Side-chain preferences of a minibinder against a type 12 methyltransferase

A tryptophan in a surface loop was the most distinctive residue of the binding site on this target, a type 12 methyltransferase from the Terrabacteria group. Facing it was a 64-residue minibinder of three helices. All structures and outcomes described here were computed, and none was checked by experiment.

Target sequence: MQHQDHVQLIHQGISAPGGTWADLGSGGGAFTLALANLLGSGAHIYSVDQDKRALQEQARAMRARFPAVAVEYIVADFTRLLNLPPLDGILLANSLHFVRHKGAVLDQLRSYLRPGGSLLLIEYNADHGNPWVPYPLSYPTWEKLAQQHGFGSTRLLATVPSRFLREMYAALSIMF

Starting binder: LREEFEYIRKSAKSPDDAFNELQNKLADMIAAGASEKDIEMLREFIKAMMAKAKRQFRREMGLQ

The predicted pose of the binder on its target:
Amino acid sequence: MQHQDHVQLIHQGISAPGGTWADLGSGGGAFTLALANLLGSGAHIYSVDQDKRALQEQARAMRARFPAVAVEYIVADFTRLLNLPPLDGILLANSLHFVRHKGAVLDQLRSYLRPGGSLLLIEYNADHGNPWVPYPLSYPTWEKLAQQHGFGSTRLLATVPSRFLREMYAALSIMF
Amino acid sequence: LREEFEYIRKSAKSPDDAFNELQNKLADMIAAGASEKDIEMLREFIKAMMAKAKRQFRREMGLQ
Repeated sequence: MQHQDHVQLIHQGISAPGGTWADLGSGGGAFTLALANLLGSGAHIYSVDQDKRALQEQARAMRARFPAVAVEYIVADFTRLLNLPPLDGILLANSLHFVRHKGAVLDQLRSYLRPGGSLLLIEYNADHGNPWVPYPLSYPTWEKLAQQHGFGSTRLLATVPSRFLREMYAALSIMF
Repeated sequence: LREEFEYIRKSAKSPDDAFNELQNKLADMIAAGASEKDIEMLREFIKAMMAKAKRQFRREMGLQ
């Protein structure tokens, strides 16, 4: 996927520019760049990943392409409690499938969000994994899990084919 | 060189992301005039990665 493909996958989940967002498990920043493009110069992004080298590479790309977007880079495990300001949105792009027991993480994410905050998920549309995608969840499974943990009004934004596991989807949920 | 390919595969958040990064690296190596041996090593690495994912997916679906 190219940068514009990442933008297209999530653009329907971002209704307003600006705001304070976290990208949890951001890696090399493919979706961090897309998030910055869509939110614009008024945004503040908290980019969190365990891989320090990946965040350093992301920071260079972000400075080159979106120098006016404020980004905080945090080397951390997002499944543990983070010190984050109140957020308007959270992006989980291909990061939740590493978490076997997702419920506790979802409860923790609610604690970071302002009322009516957005949760954007990109994940593989399957309920059985492989060595590279150990704990995926299909869109129907995600909708039910999200509702159980205070994330409602879930809608499917887009799907894209995968060479490796059926397809990926983007979904938006709203904290209630 | 192979250690760099392994890093890309292991550090990526998805196999689709790893594939994109490795394809970009392949294009960069070709543009930089890398040896045919190194280019073929990366091509075989990508092919092996794709084959492993496809075998597991087929078993999970019960299509084998």

Each mutant was made from, and compared with, the best design so far, called the reference. The starting binder was the first reference.

The first mutant combined Y7R in helix 1 with A53L in helix 3. Binder Y7 had hydrogen-bonded to target D51 and rested against target R53, while binder A53 lay against target W132 and F164. The mutant came out behind in the prediction. It could not be placed reliably on the target, so no contacts were available to show which substitution was responsible.

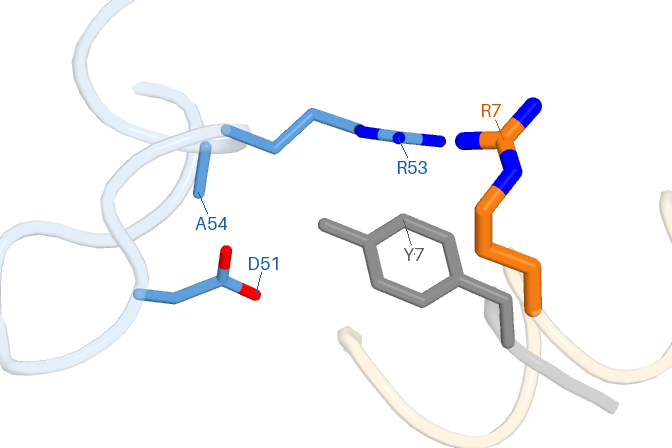
Y7R beside target D51, R53 and A54, with the old side chain in gray, the new one in orange and target residues in blue. Dashes in these pictures mark polar contacts in a single prediction; the discussion ignores those that don't recur across predictions.

P15F changed a helix 2 proline nestled among target Y124, W132, V133 and F164. Predicted affinity fell sharply, and no dependable binding arrangement emerged. Phenylalanine was probably too large for this aromatic enclosure, and the backbone may also have missed the rigidity of proline.

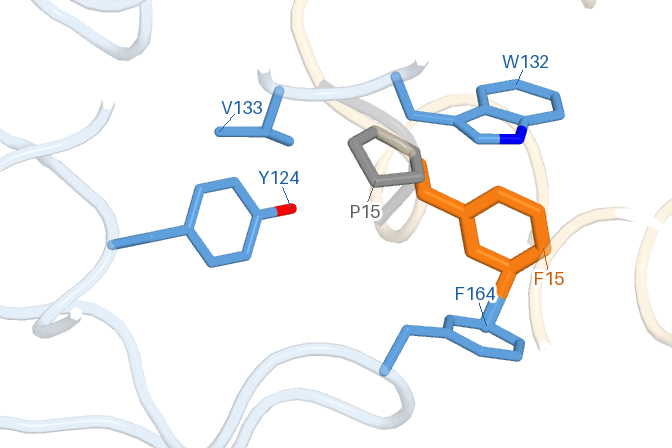
P15F among target Y124, W132, V133 and F164.

E21R reversed the charge of a helix 2 glutamate that had no lasting contact with the target. This mutant was superior by the score and became the reference. The arginine formed a salt bridge with target E57, suggesting that a long, positive side chain suited this acidic neighbor. Elsewhere, binder A18 and F57 gained contact with target W132, and F57 also reached target N130.

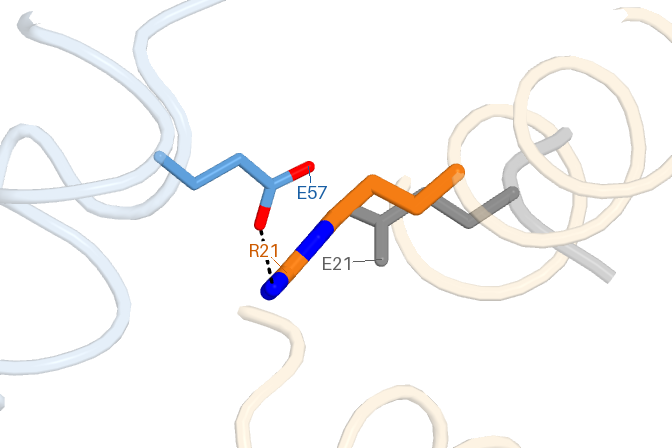
E21R with target E57.

A18I enlarged the helix 2 alanine that now touched target W132. The result was inferior by the score. Isoleucine still met the tryptophan, so the contacts gave no clear explanation, although a branched side chain may have fitted the space less comfortably.

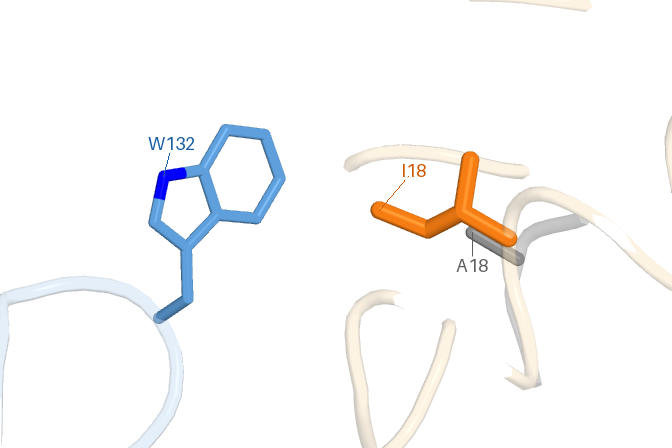
A18I next to target W132.

M50D and F57I were made together in helix 3. Binder M50 had leaned on target F164, and binder F57 on target N130, W132 and F164. Predicted affinity rose greatly, and both substitutions joined E21R in the reference. D50 kept the contact with target F164 and added a salt bridge to target R163, while I57 kept its predecessor's partners and also reached target L165. Charge pairing and a more compact hydrophobic fit could both have helped, but their contributions were not separated.

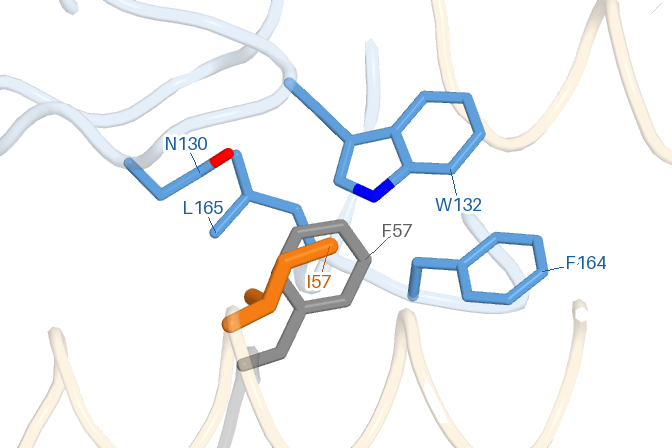
F57I with target N130, W132, F164 and L165.

The next mutant carried K54M and I57W. Binder K54 had lain against target F164, close to the like charge of target R163, and I57 had touched target N130, W132, F164 and L165. The pair came out far behind in the prediction. M54 only grazed target R163, W57 only grazed target F164 and L165, and binder D16 lost its hydrogen bond to the backbone of target R163. Extra hydrophobic bulk seemed to have loosened the fit of helix 3.

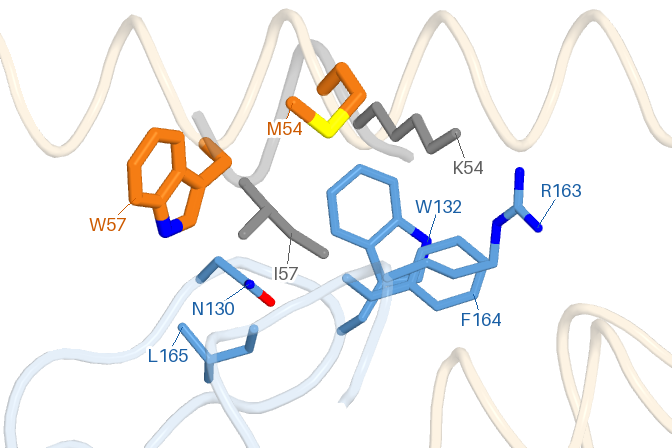
I57W and K54M with target N130, W132, R163, F164 and L165.

E4D and R21T altered two binder residues that, in this reference, made only glancing contact with target R53 and E57, respectively. The mutant was markedly inferior by the score. D4 formed a salt bridge with target R53, whereas T21 found no consistent partner. Losing the positive charge at position 21 was a plausible cause, given the earlier result with E21R, but a cost from E4D could not be excluded.

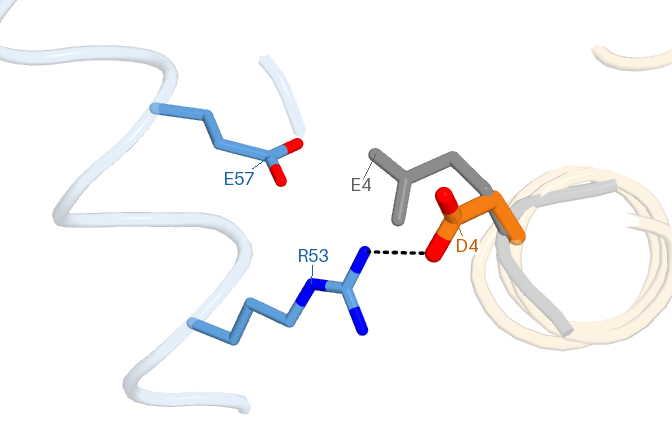
E4D, shown with target R53 and E57.

Y7Q and R9W both lay in helix 1. Binder Y7 had hydrogen-bonded to target D51 and the backbone of target A54 while resting on target R53, and R9 had just brushed target W132. Predicted affinity fell steeply. W9 settled against target W132, but Q7 scarcely reached target D51 and R53, and binder M49 lost contact with the target tryptophan. The new aromatic contact may have been too little to offset the losses.

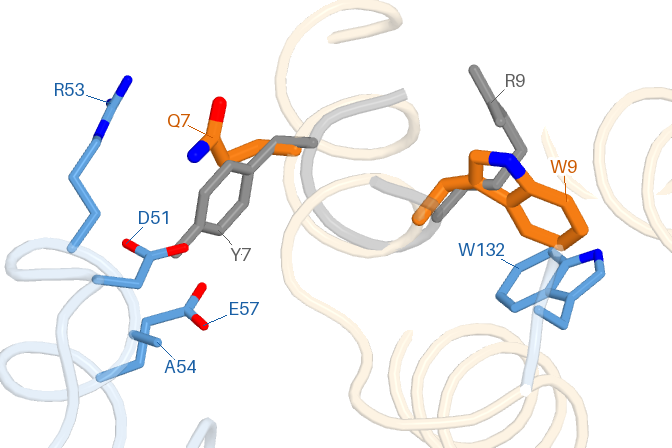
Y7Q and R9W with target D51, R53, A54, E57 and W132.

E4R, D50F and M61F came together. Binder E4 had skimmed target R53, D50 had paired with target R163 and touched target F164, and M61 had met target L165. In the prediction, this mutant came out behind. Both phenylalanines found surfaces to cover, F50 on target R163 and F164, and F61 on target H128 and L165. However, the salt bridge at position 50 was gone and R4 put a positive charge near target R53, so poorer electrostatics probably outweighed the added packing.

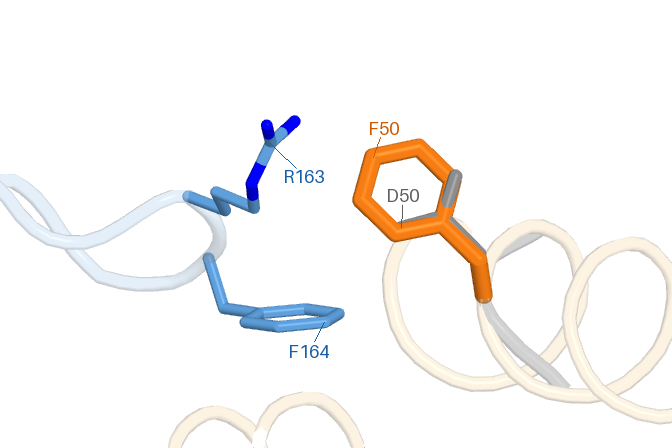
D50F beside target R163 and F164.

Another triple mutant combined E4P, Y7S and A12E. Binder Y7 had held the target's D51, R53 and A54 patch, while E4 and the loop residue A12 had lightly touched target R53 and F98, respectively. It proved far inferior by the score. The binder shifted on the target, with P4 making no regular contact, S7 hardly reaching target R53, and E12 brushing target G28 and A30. New hydrogen bonds appeared elsewhere, but some packing against target Y124 and W132 was lost. A proline within helix 1 and the missing ring at position 7 could each have unsettled the arrangement.

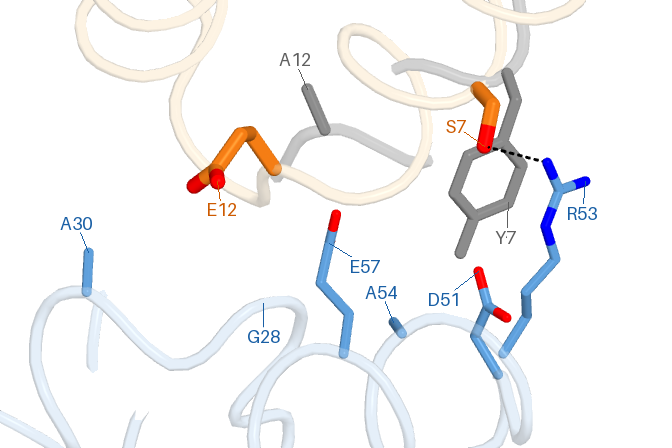
Y7S and A12E with target G28, A30, D51, R53, A54 and E57.

P15Y and D50F replaced the proline enclosed by target Y124, W132, V133 and F164 and the aspartate paired with target R163. A large fall in predicted affinity followed, and the binder's position became uncertain. This resembled P15F and again suggested crowding, perhaps compounded by removal of the salt bridge.

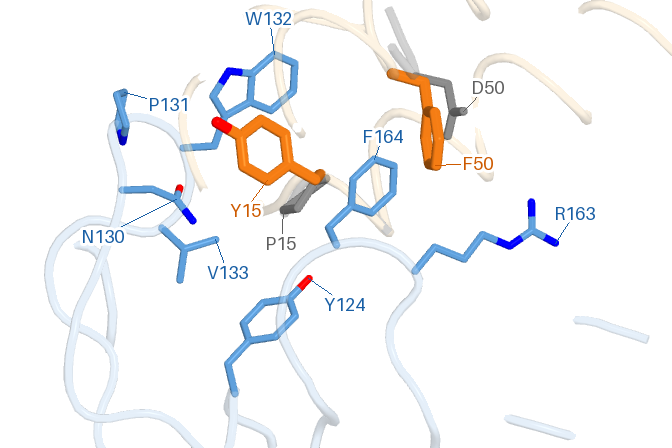
P15Y and D50F with target residues including Y124, W132, R163 and F164.

D16L, N20V and Q56Y changed three polar residues. Binder D16 had hydrogen-bonded to target Y124, S162 and the backbone of R163, binder N20 to the backbone of target M1, and Q56 to target W132. The mutant came out well behind in the prediction, with no trustworthy model of the complex. Leucine and valine side chains cannot form hydrogen bonds, so they may have left polar target groups unsatisfied.

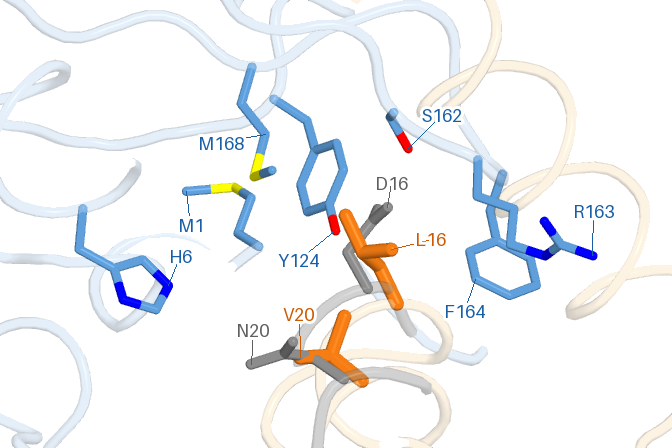
D16L and N20V, laid onto the earlier design's pose, with target residues including M1, Y124, S162 and R163.

E4D was next combined with N20H and K54I. Binder E4 had been at the edge of target R53, N20 had bonded to the backbone of target M1, and K54 had rested on target F164. By the score, the combination was much inferior. D4 paired with target R53, and H20 kept the backbone bond while touching target H6. I54, however, left target F164, and binder D16 again lost its bond to the backbone of target R163. The resemblance to the mutant containing K54M pointed tentatively to position 54.

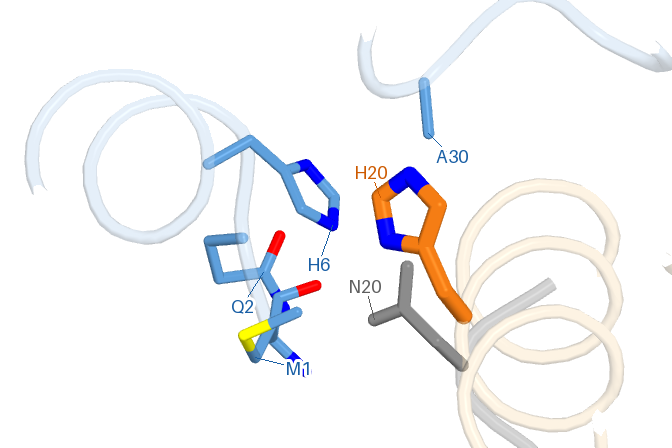
N20H with target M1, Q2, H6 and A30.

Y7H, R9V and E60A were introduced together. Binder Y7 had engaged target D51, R53 and A54, R9 had made marginal contact with target W132, and E60 in helix 3 had touched target N130 and made a backbone hydrogen bond with target H128. The mutant came out ahead in the prediction, and all three substitutions entered the reference. H7 preserved the hydrogen bond to target D51 and the packing against target R53, V9 sat against target W132, and A60 still met target N130. Binder E3 also gained a salt bridge with target R53, and S11 a contact with target D51. Smaller side chains may have let helix 1 seat more closely, though no single substitution could be credited.

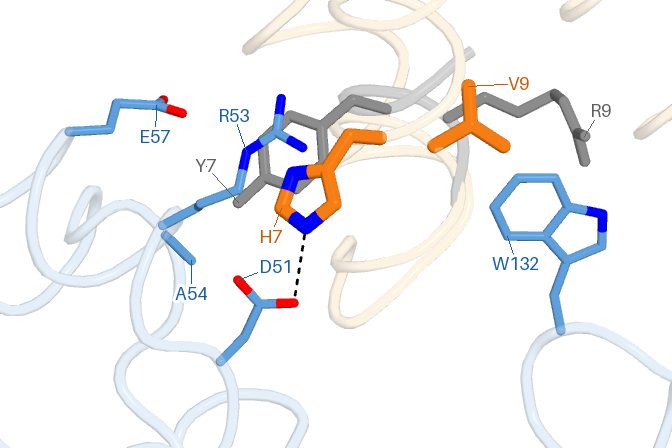
Y7H and R9V with target D51, R53, A54, E57 and W132.

E3W, A18V and I57M placed one substitution in each helix. Binder E3 had paired with target R53, A18 had touched target W132, and I57 had lain against target N130, W132 and F164. Predicted affinity fell a long way. W3 made only faint contact with target R53. V18 and M57 kept the same partners, but binder F19 lost its packing against target R163, as did D50 against target F164. The missing salt bridge and, as with A18I, branching at position 18 were possible causes.

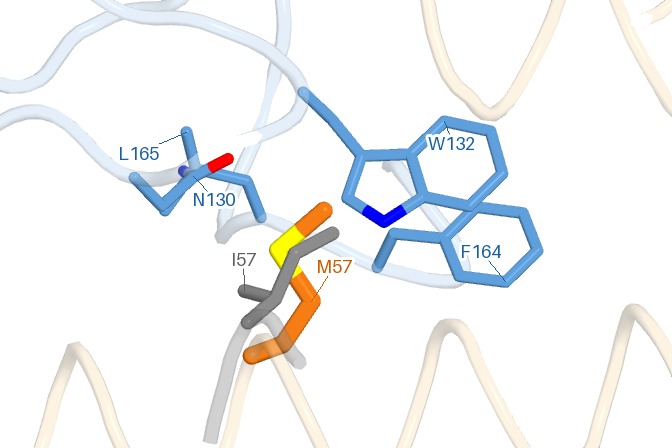
I57M with target N130, W132, F164 and L165.

K54E reversed the charge of the binder lysine that lay on target F164 near target R163. It was far inferior by the score. Although an acid might have been expected to pair with that arginine, E54 made no persistent target contact. Binder D16 also lost its packing against target S162 and its bond to the backbone of target R163. The long lysine side chain probably helped seat this target loop, which mattered more than the nearby like charge.

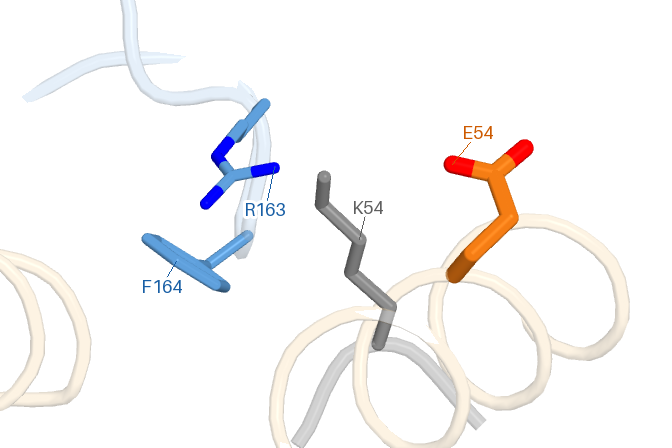
K54E beside target R163 and F164.

A60I enlarged the helix 3 alanine that touched target N130. The prediction put this mutant far behind. Isoleucine touched the same residue and no other contacts changed, so they did not explain the loss. Its bulk or its weaker preference for helices may have played a part.

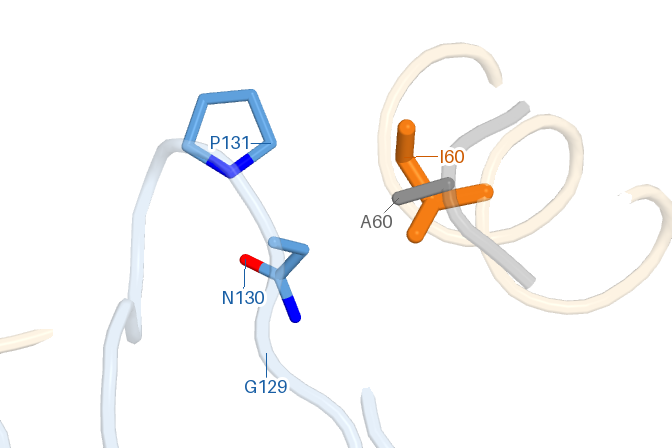
A60I with target G129, N130 and P131.

S11N and D16Y replaced the serine resting on target D51 and the aspartate bonded to target Y124, S162 and the backbone of R163. Predicted affinity fell heavily, and no convincing placement of the binder was found. As in the mutant containing D16L, disruption of the aspartate's hydrogen bonds was a likely reason, though neither mutant changed that position alone.

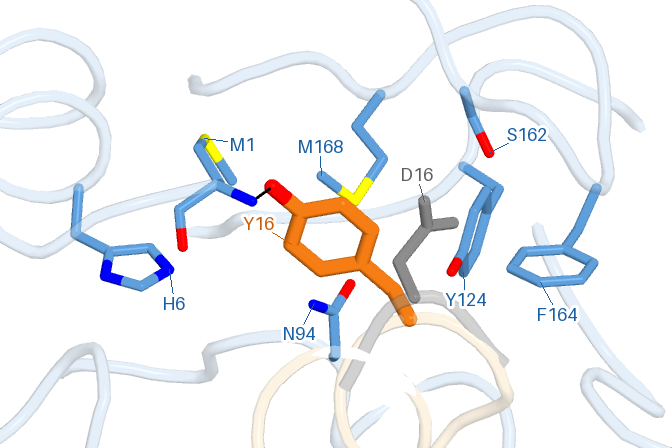
D16Y with target residues including Y124, S162, F164 and M168.

P15H and D50W changed the proline lying against target Y124, W132 and F164 and the aspartate that met target R163 and F164. The score rated this mutant far inferior, and its binding geometry remained unresolved. A larger ring at position 15 probably crowded the site once more, while tryptophan offered no charge to pair with target R163.

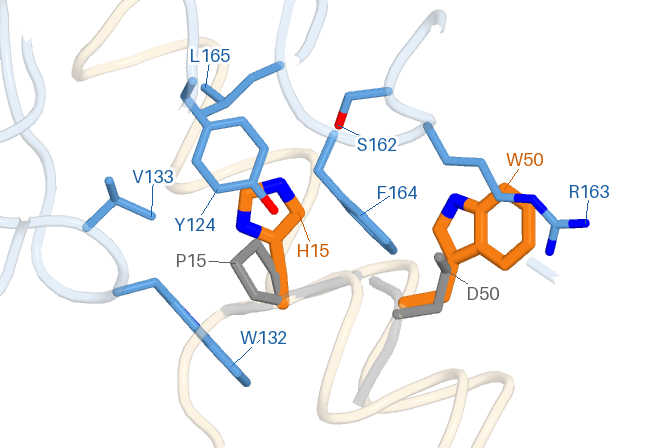
P15H and D50W with target residues including Y124, W132, R163 and F164.

The best design overall therefore carried Y7H, R9V, E21R, M50D, F57I and E60A. It came out far ahead of the starting binder in the prediction, and its interface was modelled with confidence.

Final binder: LREEFEHIVKSAKSPDDAFNRLQNKLADMIAAGASEKDIEMLREFIKAMDAKAKRQIRRAMGLQ

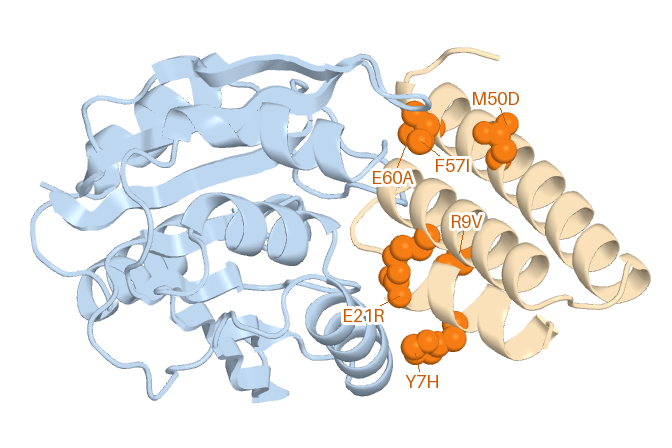
The whole final complex, with the target in pale blue, the binder in pale orange and the side chains that differ from the start as orange spheres.

The predictions favored a binder that fitted closely around target W132 and F164. Compact side chains did much of this work, namely proline at binder position 15, alanines at 18 and 53, valine at 9 and isoleucine at 57, supported by binder F19 and M49. Alanine also suited position 60, beside target N130. Lysine was preferred at 54, where every mutant with a replacement lost both that position's contact with target F164 and the bond from binder D16 to the target backbone.

Around this core, the predictions favored matched polar groups. Aspartate at binder position 16 bonded to target Y124, S162 and the backbone of R163, and a ring capable of hydrogen bonding at position 7, histidine or tyrosine, met target D51 and R53. Acids at positions 3 and 50 faced target R53 and R163, and arginine at 21 faced target E57. In the binder's loop, K13 paired with target D49 and S14 bonded to target Y124, but neither was varied.

The clearest things to avoid, because they were tested singly, were a large aromatic side chain at binder position 15, isoleucine at 18 or 60, and glutamate at 54. The combined mutants also argued, less directly, against replacing the aspartates at 16 and 50 with hydrophobic residues or removing the ring at 7. Overall, the predictions favored close fit and preserved polar partnerships over added bulk.